# Mutating a minibinder against a cyanobacterial BON domain-containing protein

The target was a BON domain-containing protein from Cyanobacteriota.

Target sequence, possibly a single domain: MGFLSKLFGKKEEEKAKATPKVEVRKAAKDNSIPAEKVGLDGKFDESGLAKRVAKAFDDADISDNVGLWVAQEGSTVVLKYNPDAESILAKAKEVAMKVDGADAVKAEPNT

Starting binder: GLSAEEYAEELIEVLSFMGRFLIYGHQLSDAIFNGASNEEILKILRQAYKDISKAPESEDKERALEIIELFIEVLESQ

Predicted structure:
């Protein structure tokens, strides 16, 4: 478990293991919350989209030993990166855009 | 007192309400996981403090800055 535990800690990793297949759009409708606020366990999470993106990076085997960090501004995924992540940045953007609740991806150099 | 990991977890929780500033919590968690020195952690904390200080006033901002200040004090005392 690479990006999810590294960026969000072991508690979030354990949530993902306990709830391996959350249906985000159904959870959003059932709980009357935006899709980007659905967490790894299907419940409300202010950073739900960012956490699900980090998990998606792990599922896609994107290397976690580079300087790449994930946050969100609403339904926009924000990626911040060091030069050592430039070779995987295009893949990271593609993976992030496929995550339910992601309307856009912005990538910014870490300065 | 709290461990470095516990400070980072508390900060991430607060920063989850502050949009892009959450990245500083991630950078701290990442650094601690990889065994970063106190000096490296302090650099992240000082940058976070500087940038978060520019954010609009809110209870979340004040809590984030308080956590950062306490974390810095603990690290500087070592």
């Amino acid at each position: 478990m690479g990006f999810l535990s590294k960026l969000f800690g072991k508690k979030e990793e354990e949530k993902a293991k306990a709830t391996p297949k959350v249906e985000v759009r159904k959870a959003a409708k059932d709980n009357s919350i935006p899709a980007e606020k659905v967490g790894l366990d299907g419940k409300f999470d202010e950073s739900g989209l960012a956490k699900r993106v980090a998990k998606a990076f792990d599922d896609a085997d994107i290397s976690d030993n580079v300087g790449l960090w994930v946050a969100q501004e609403g339904s926009t995924v924000v990626l911040k990166y060091n030069p050592d992540a430039e070779s995987i940045l295009a893949k990271a953007k593609e993976v992030a855009m496929k995550v339910d609740g992601a309307d856009a991806v912005k990538a910014e150099p870490n300065t | 007192g709290l461990s470095a990991e516990e400070y980072a977890e508390e900060l991430i929780e607060v920063l989850s309400f502050m949009g892009r500033f959450l990245i500083y919590g991630h950078q701290l968690s990442d650094a601690i996981f990889n065994g970063a020195s106190n000096e490296e952690i302090l650099k992240i904390l000082r940058q976070a403090y500087k940038d978060i200080s520019k954010a609009p006033e809110s209870e979340d901002k004040e809590r984030a800055l308080e956590i950062i200040e306490l974390f810095i004090e603990v690290l500087e005392s070592q």

All structures and binding outcomes described here were computed, not measured.

## Step 1: Q27M

With Q27M swapped in, the binder was predicted to bind much like the starting design, which remained the reference, the best design so far. This helix 2 position became hydrophobic, but neither version could be placed reliably on the target.

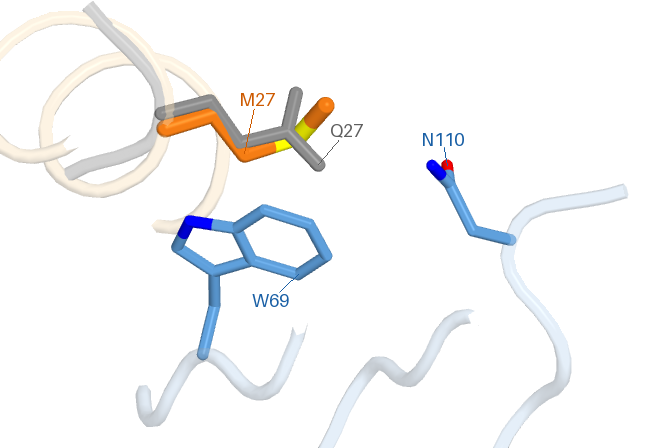
Q27M near target Trp69 and Asn110, with the old side chain in gray, the new one in orange and target residues in blue. Throughout, dashed lines are the polar contacts of just the one model drawn; some don't hold up in repeat predictions, and the text doesn't count them.

## Step 2: Q27S

Q27S was a predicted loss for binding and was dropped. Serine is polar like glutamine but much shorter; without a trustworthy pose, the loss could not be tied to any contact.

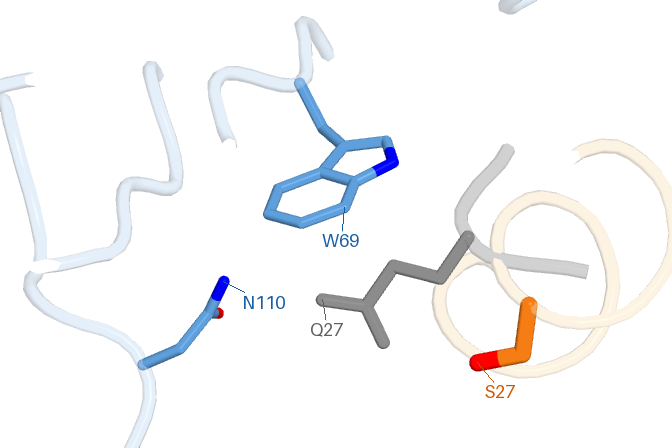
Q27S with target Trp69 and Asn110.

## Step 3: F17S+R20E

Under F17S+R20E, predicted affinity moved downward. The pair removed an aromatic ring from helix 1 and reversed a charge on helix 2, but the docking was too uncertain to say which mattered.

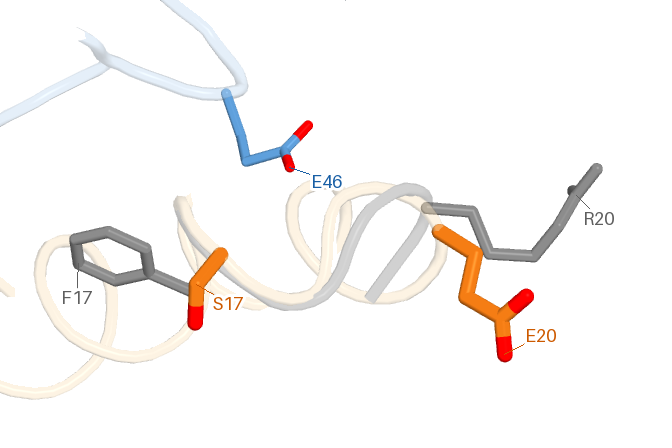
F17S+R20E near target Glu46, with the old binder laid onto the new pose.

## Step 4: S16H+Q27L

Swapping in S16H+Q27L gave a weaker predicted binder. Position 16 grew bulkier and position 27 turned aliphatic, again with no dependable complex to explain the result.

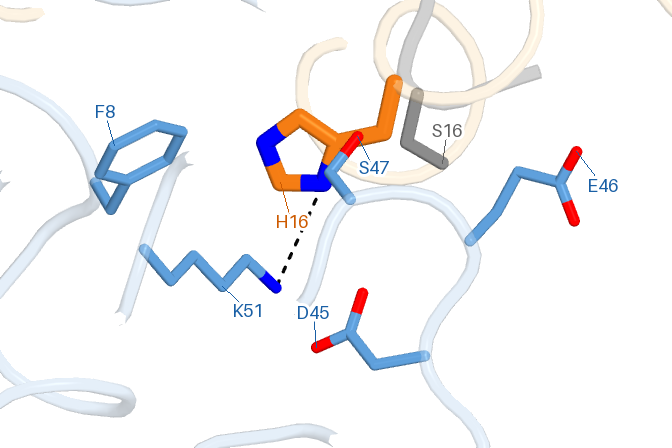
S16H with target Phe8, Asp45, Glu46, Ser47 and Lys51.

## Step 5: S16E+L42I

S16E+L42I was computed to be binding-neutral. An added acid on helix 1 and a conservative exchange on helix 3 left the pose unresolved, and the starting design stayed the reference.

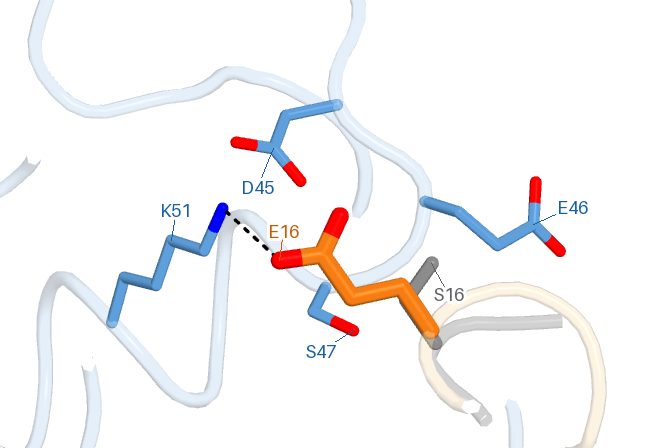
S16E with target Asp45, Glu46, Ser47 and Lys51.

## Step 6: H26Q+Q27M

Under H26Q+Q27M, predicted affinity rose sharply, and this design became the reference. A credible pose appeared: binder Gln26 lay against target Leu7 and Trp69 and hydrogen-bonded to the Val70 backbone, while binder Met27 rested on the same tryptophan.

Since Q27M alone had changed little, the glutamine seemed decisive, perhaps because its flexible side chain reached a backbone group that histidine could not. Whether it also needed Met27 was not tested.

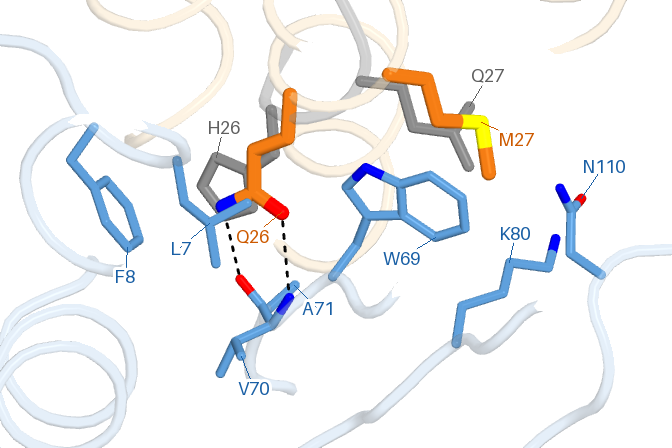
H26Q+Q27M with target residues including Leu7, Trp69 and Val70.

## Step 7: S16E

With S16E swapped in, modelled binding matched the reference, so serine stayed. Binder Ser16 had made a backbone hydrogen bond to target Ser47, whereas glutamate only grazed target Glu46, Ser47 and Lys51. Binder Asp30 also lost its hydrogen bond to target Trp69, suggesting that neither bond was essential.

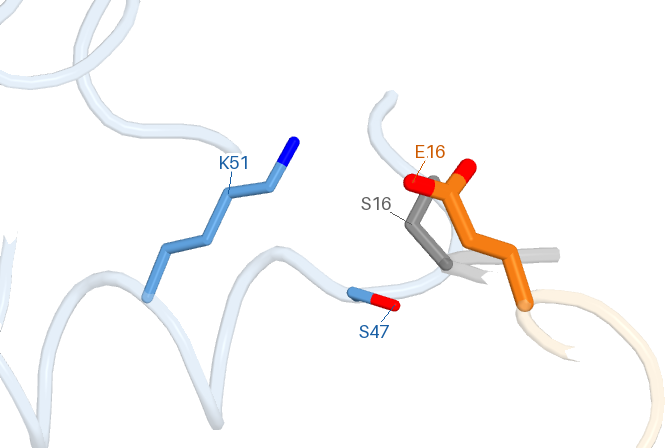
S16E with target Ser47 and Lys51.

## Step 8: F17T

F17T was neutral for predicted binding and was not kept. Binder Phe17 had leaned on target Glu46, and threonine found no lasting partner. The binder also lost the Asp30 bond to target Trp69 and the Phe33 contact with target Met1. A new main-chain hydrogen bond between binder Arg20 and target Gln72 may have compensated.

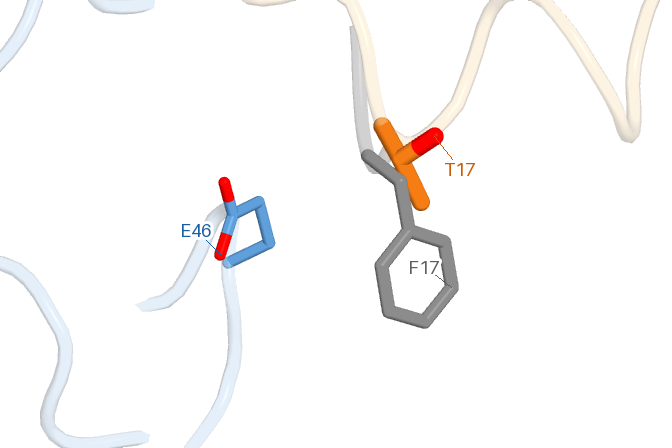
F17T with target Glu46.

## Step 9: L22V+D30Y

Under L22V+D30Y, computed affinity fell. The binder's shorter Val22 still reached target Phe8 but no longer Ala71. Its Tyr30 lay against target Trp69, giving up the aspartate's hydrogen bond to that ring and salt bridge to target Lys6.

The pose shifted, pairing binder Glu9 and Glu10 with target Lys10 and Lys11, while binder Phe17, Arg20 and Ile23 lost target Glu46, Glu108 and Lys80, respectively. The new salt bridges apparently did not repay those losses, though neither mutation could be blamed alone.

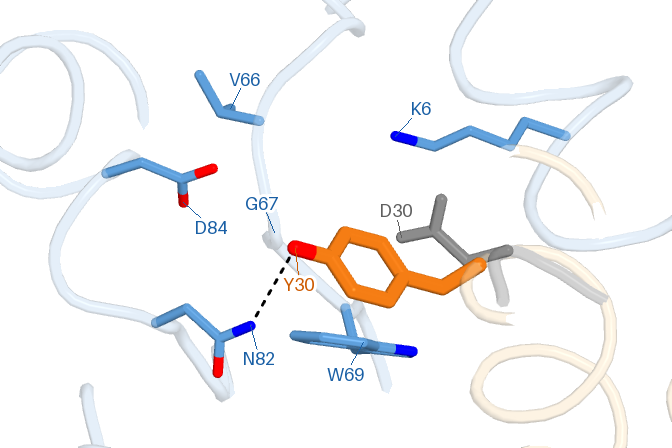
D30Y with target residues including Lys6 and Trp69.

## Step 10: F33D

Swapping in F33D left predicted binding about the same, and the reference stood. Aspartate abandoned the ring's contact with target Met1, and binder Asp30 again lost its bond to target Trp69. In exchange, binder Arg20 formed a main-chain bond with target Gln72, and binder Ile23 reached target Val78. The ring at 33 looked dispensable.

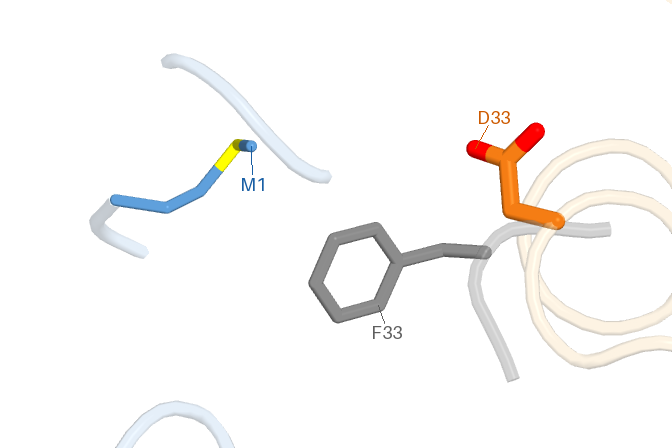
F33D with target Met1.

## Step 11: Q26M

Q26M was a loss for modelled binding. Methionine touched a broader patch than glutamine, covering target Leu7, Phe8, Trp69, Val70 and Ala71, but gave up the hydrogen bond to the Val70 backbone. A backbone polar group is costly to bury without a partner, which probably outweighed the extra packing.

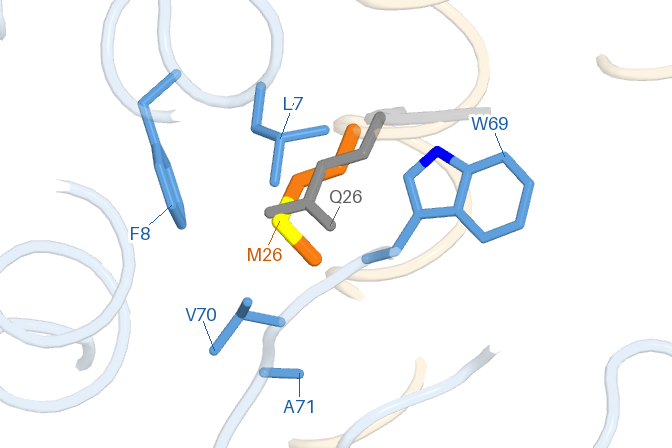
Q26M with target Leu7, Phe8, Trp69, Val70 and Ala71.

## Step 12: I23F

Under I23F, predicted affinity moved upward, and the mutation joined the reference. Binder Ile23, on helix 2, had contacted target Trp69, Ala71 and Lys80. Phenylalanine kept those and added target Val70 and Val78. Its broad, flat ring plausibly covered the nonpolar face of these strands better than a branched aliphatic chain.

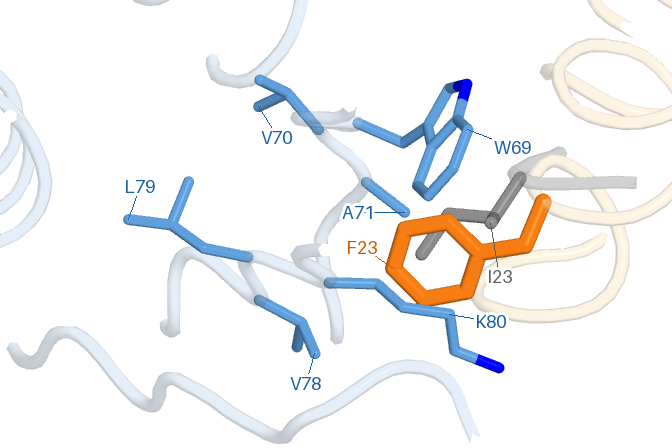
I23F with target Trp69, Val70, Ala71, Val78, Leu79 and Lys80.

## Step 13: R20P+L22I

With R20P+L22I swapped in, the binder was predicted to be far weaker. Binder Arg20 had formed salt bridges with target Glu73 and Glu108; proline made no stable contact. Binder Ile22 preserved leucine's contacts with target Phe8 and Ala71, while binder Glu13 moved against target Lys11 and the like-charged Glu12. The lost salt bridges and proline's backbone constraint were the likelier causes, although the mutations were not separated.

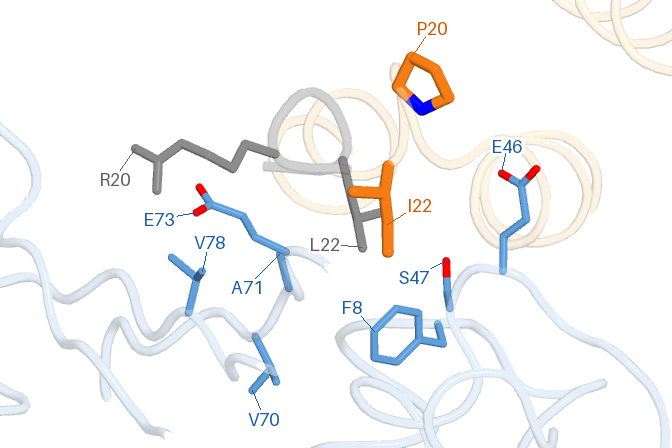
R20P+L22I with target residues including Phe8, Ala71 and Glu73.

## Step 14: E9K+Q26E

E9K+Q26E was a predicted gain for binding, and both were carried forward. Binder Glu26 kept the hydrogen bond to the target's Val70 backbone, lost the one glutamine had by then made to the Leu7 backbone, and extended its packing to target Phe8 and Val70. Binder Glu9 had skimmed target Gly9, Lys10 and Lys11, whereas Lys9 had no consistent partner.

Elsewhere, binder Ser29 bonded to the target's Leu7 backbone, and binder Ser16 settled against target Glu46, now bonding to Ser47 through its side chain instead of its backbone. The contacts pointed toward position 26, but an indirect contribution from Lys9 remained possible.

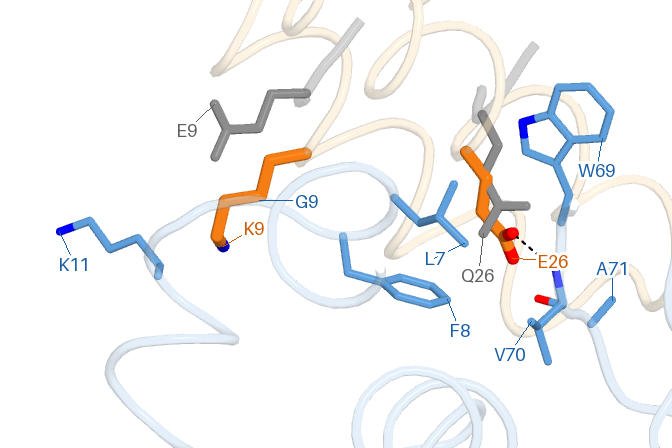
E9K+Q26E with target residues including Leu7, Phe8, Lys11, Trp69 and Val70.

## Step 15: E39K

Under E39K, computed affinity hardly moved, and glutamate stayed. Neither side chain at this helix 3 position engaged the target, which probably explained why the charge reversal was tolerated.

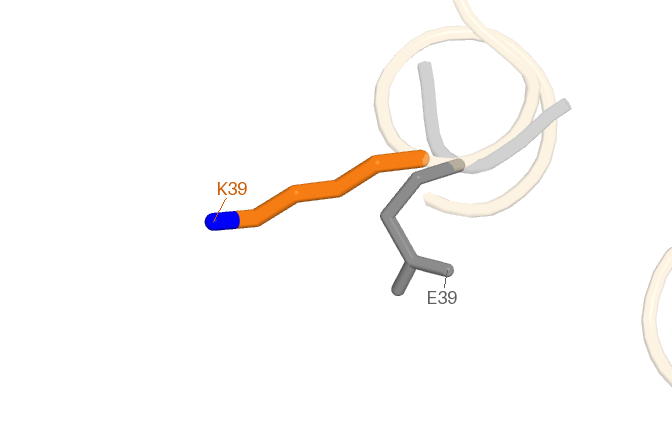
E39K, with no target residue close enough to be drawn.

## Step 16: G19S+D30E

Swapping in G19S+D30E produced a much weaker binder in the prediction. Gly19, in the binder loop before helix 2, had brushed target Ala71 and Gln72; serine instead hydrogen-bonded to target Glu46. Binder Ser16 lost its packing there and reverted to a backbone bond with target Ser47, and binder Ile12 left target Phe8.

Binder Glu30 retained the salt bridge to target Lys6 and the bond to Trp69, but lost the main-chain bond with Lys6 and the contact with Leu7. Either larger side chain might have disturbed a close fit.

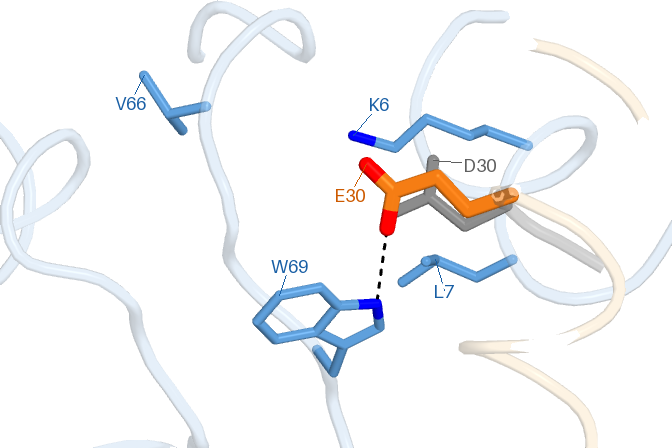
D30E with target Lys6, Leu7, Val66 and Trp69.

## Step 17: M27K+F33E

M27K+F33E was a large loss for predicted binding, leaving no reliable pose. Binder Met27 had lain against target Trp69 and Lys80, and binder Phe33 against target Met1 and Lys6. Because an acid at 33 had been tolerated earlier, suspicion fell on Lys27, which would put a positive charge beside target Lys80. That mutation was never tested alone.

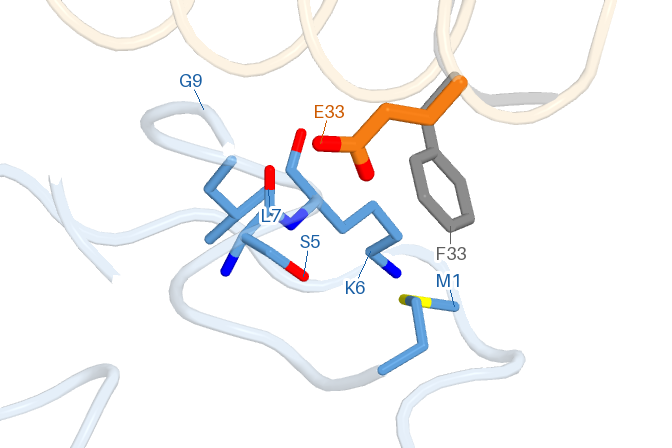
F33E with target Met1, Ser5, Lys6, Leu7 and Gly9, the variant laid onto the earlier design's pose.

## Step 18: F17G

Under F17G, predicted affinity rose, and this design became the reference. Binder Phe17 had rested on target Glu46, which glycine scarcely reached. The contacts did not explain the gain, since threonine had shed the same contact without benefit. Glycine's backbone freedom near the end of helix 1 might have helped.

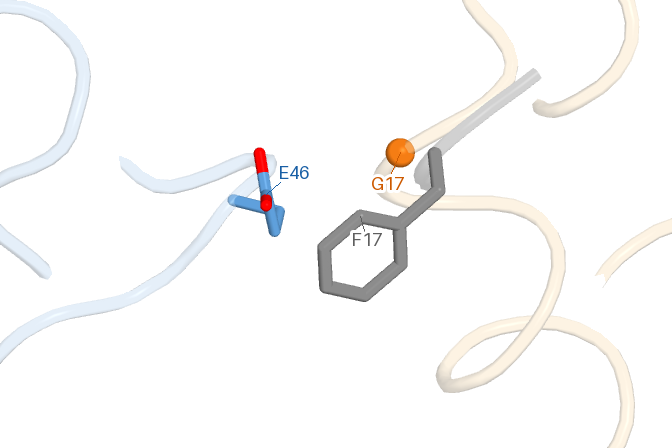
F17G with target Glu46.

## What this target wants from a binder

The best design carried E9K+F17G+I23F+H26E+Q27M. It had a confidently modelled interface and was predicted to bind far better than the start.

Final binder: GLSAEEYAKELIEVLSGMGRFLFYGEMLSDAIFNGASNEEILKILRQAYKDISKAPESEDKERALEIIELFIEVLESQ

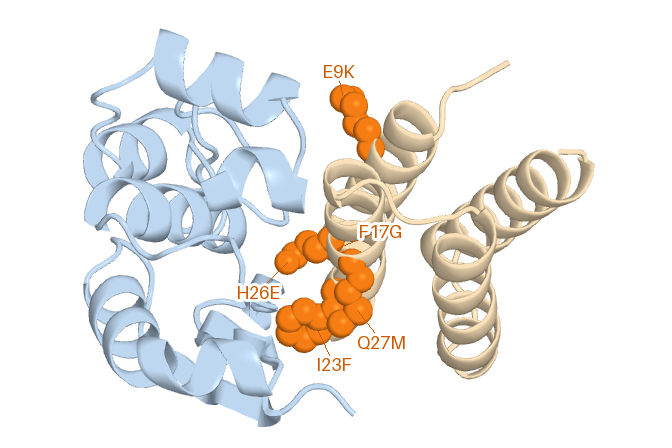
The whole final complex, with the target in pale blue, the binder in pale orange and side chains that differ from the start as orange spheres.

The predictions favored laying binder helix 2 across the target's Trp69 strand and the helix bearing Leu7 and Phe8. At binder position 26, they preferred glutamine or glutamate, able to hydrogen-bond to the target's Val70 backbone. Around it they favored nonpolar packing: an aromatic ring at 23 over the strands, methionine at 27 against target Trp69 and Lys80, and Leu22 and Ile12 against target Phe8.

Polar contacts flanked this core. Binder Arg20 paired with target Glu73 and Glu108, binder Asp30 paired with target Lys6, and binder Ser16 and Ser29 supplied hydrogen bonds. Glycine did best at 17, while positions 33 and 39 tolerated the single mutations tried.

The predictions argued against a nonpolar residue at binder position 26. With less certainty, because the mutations came in pairs, they also disfavored replacing Arg20, putting a positive charge at 27, shortening Leu22, and enlarging Gly19 or Asp30.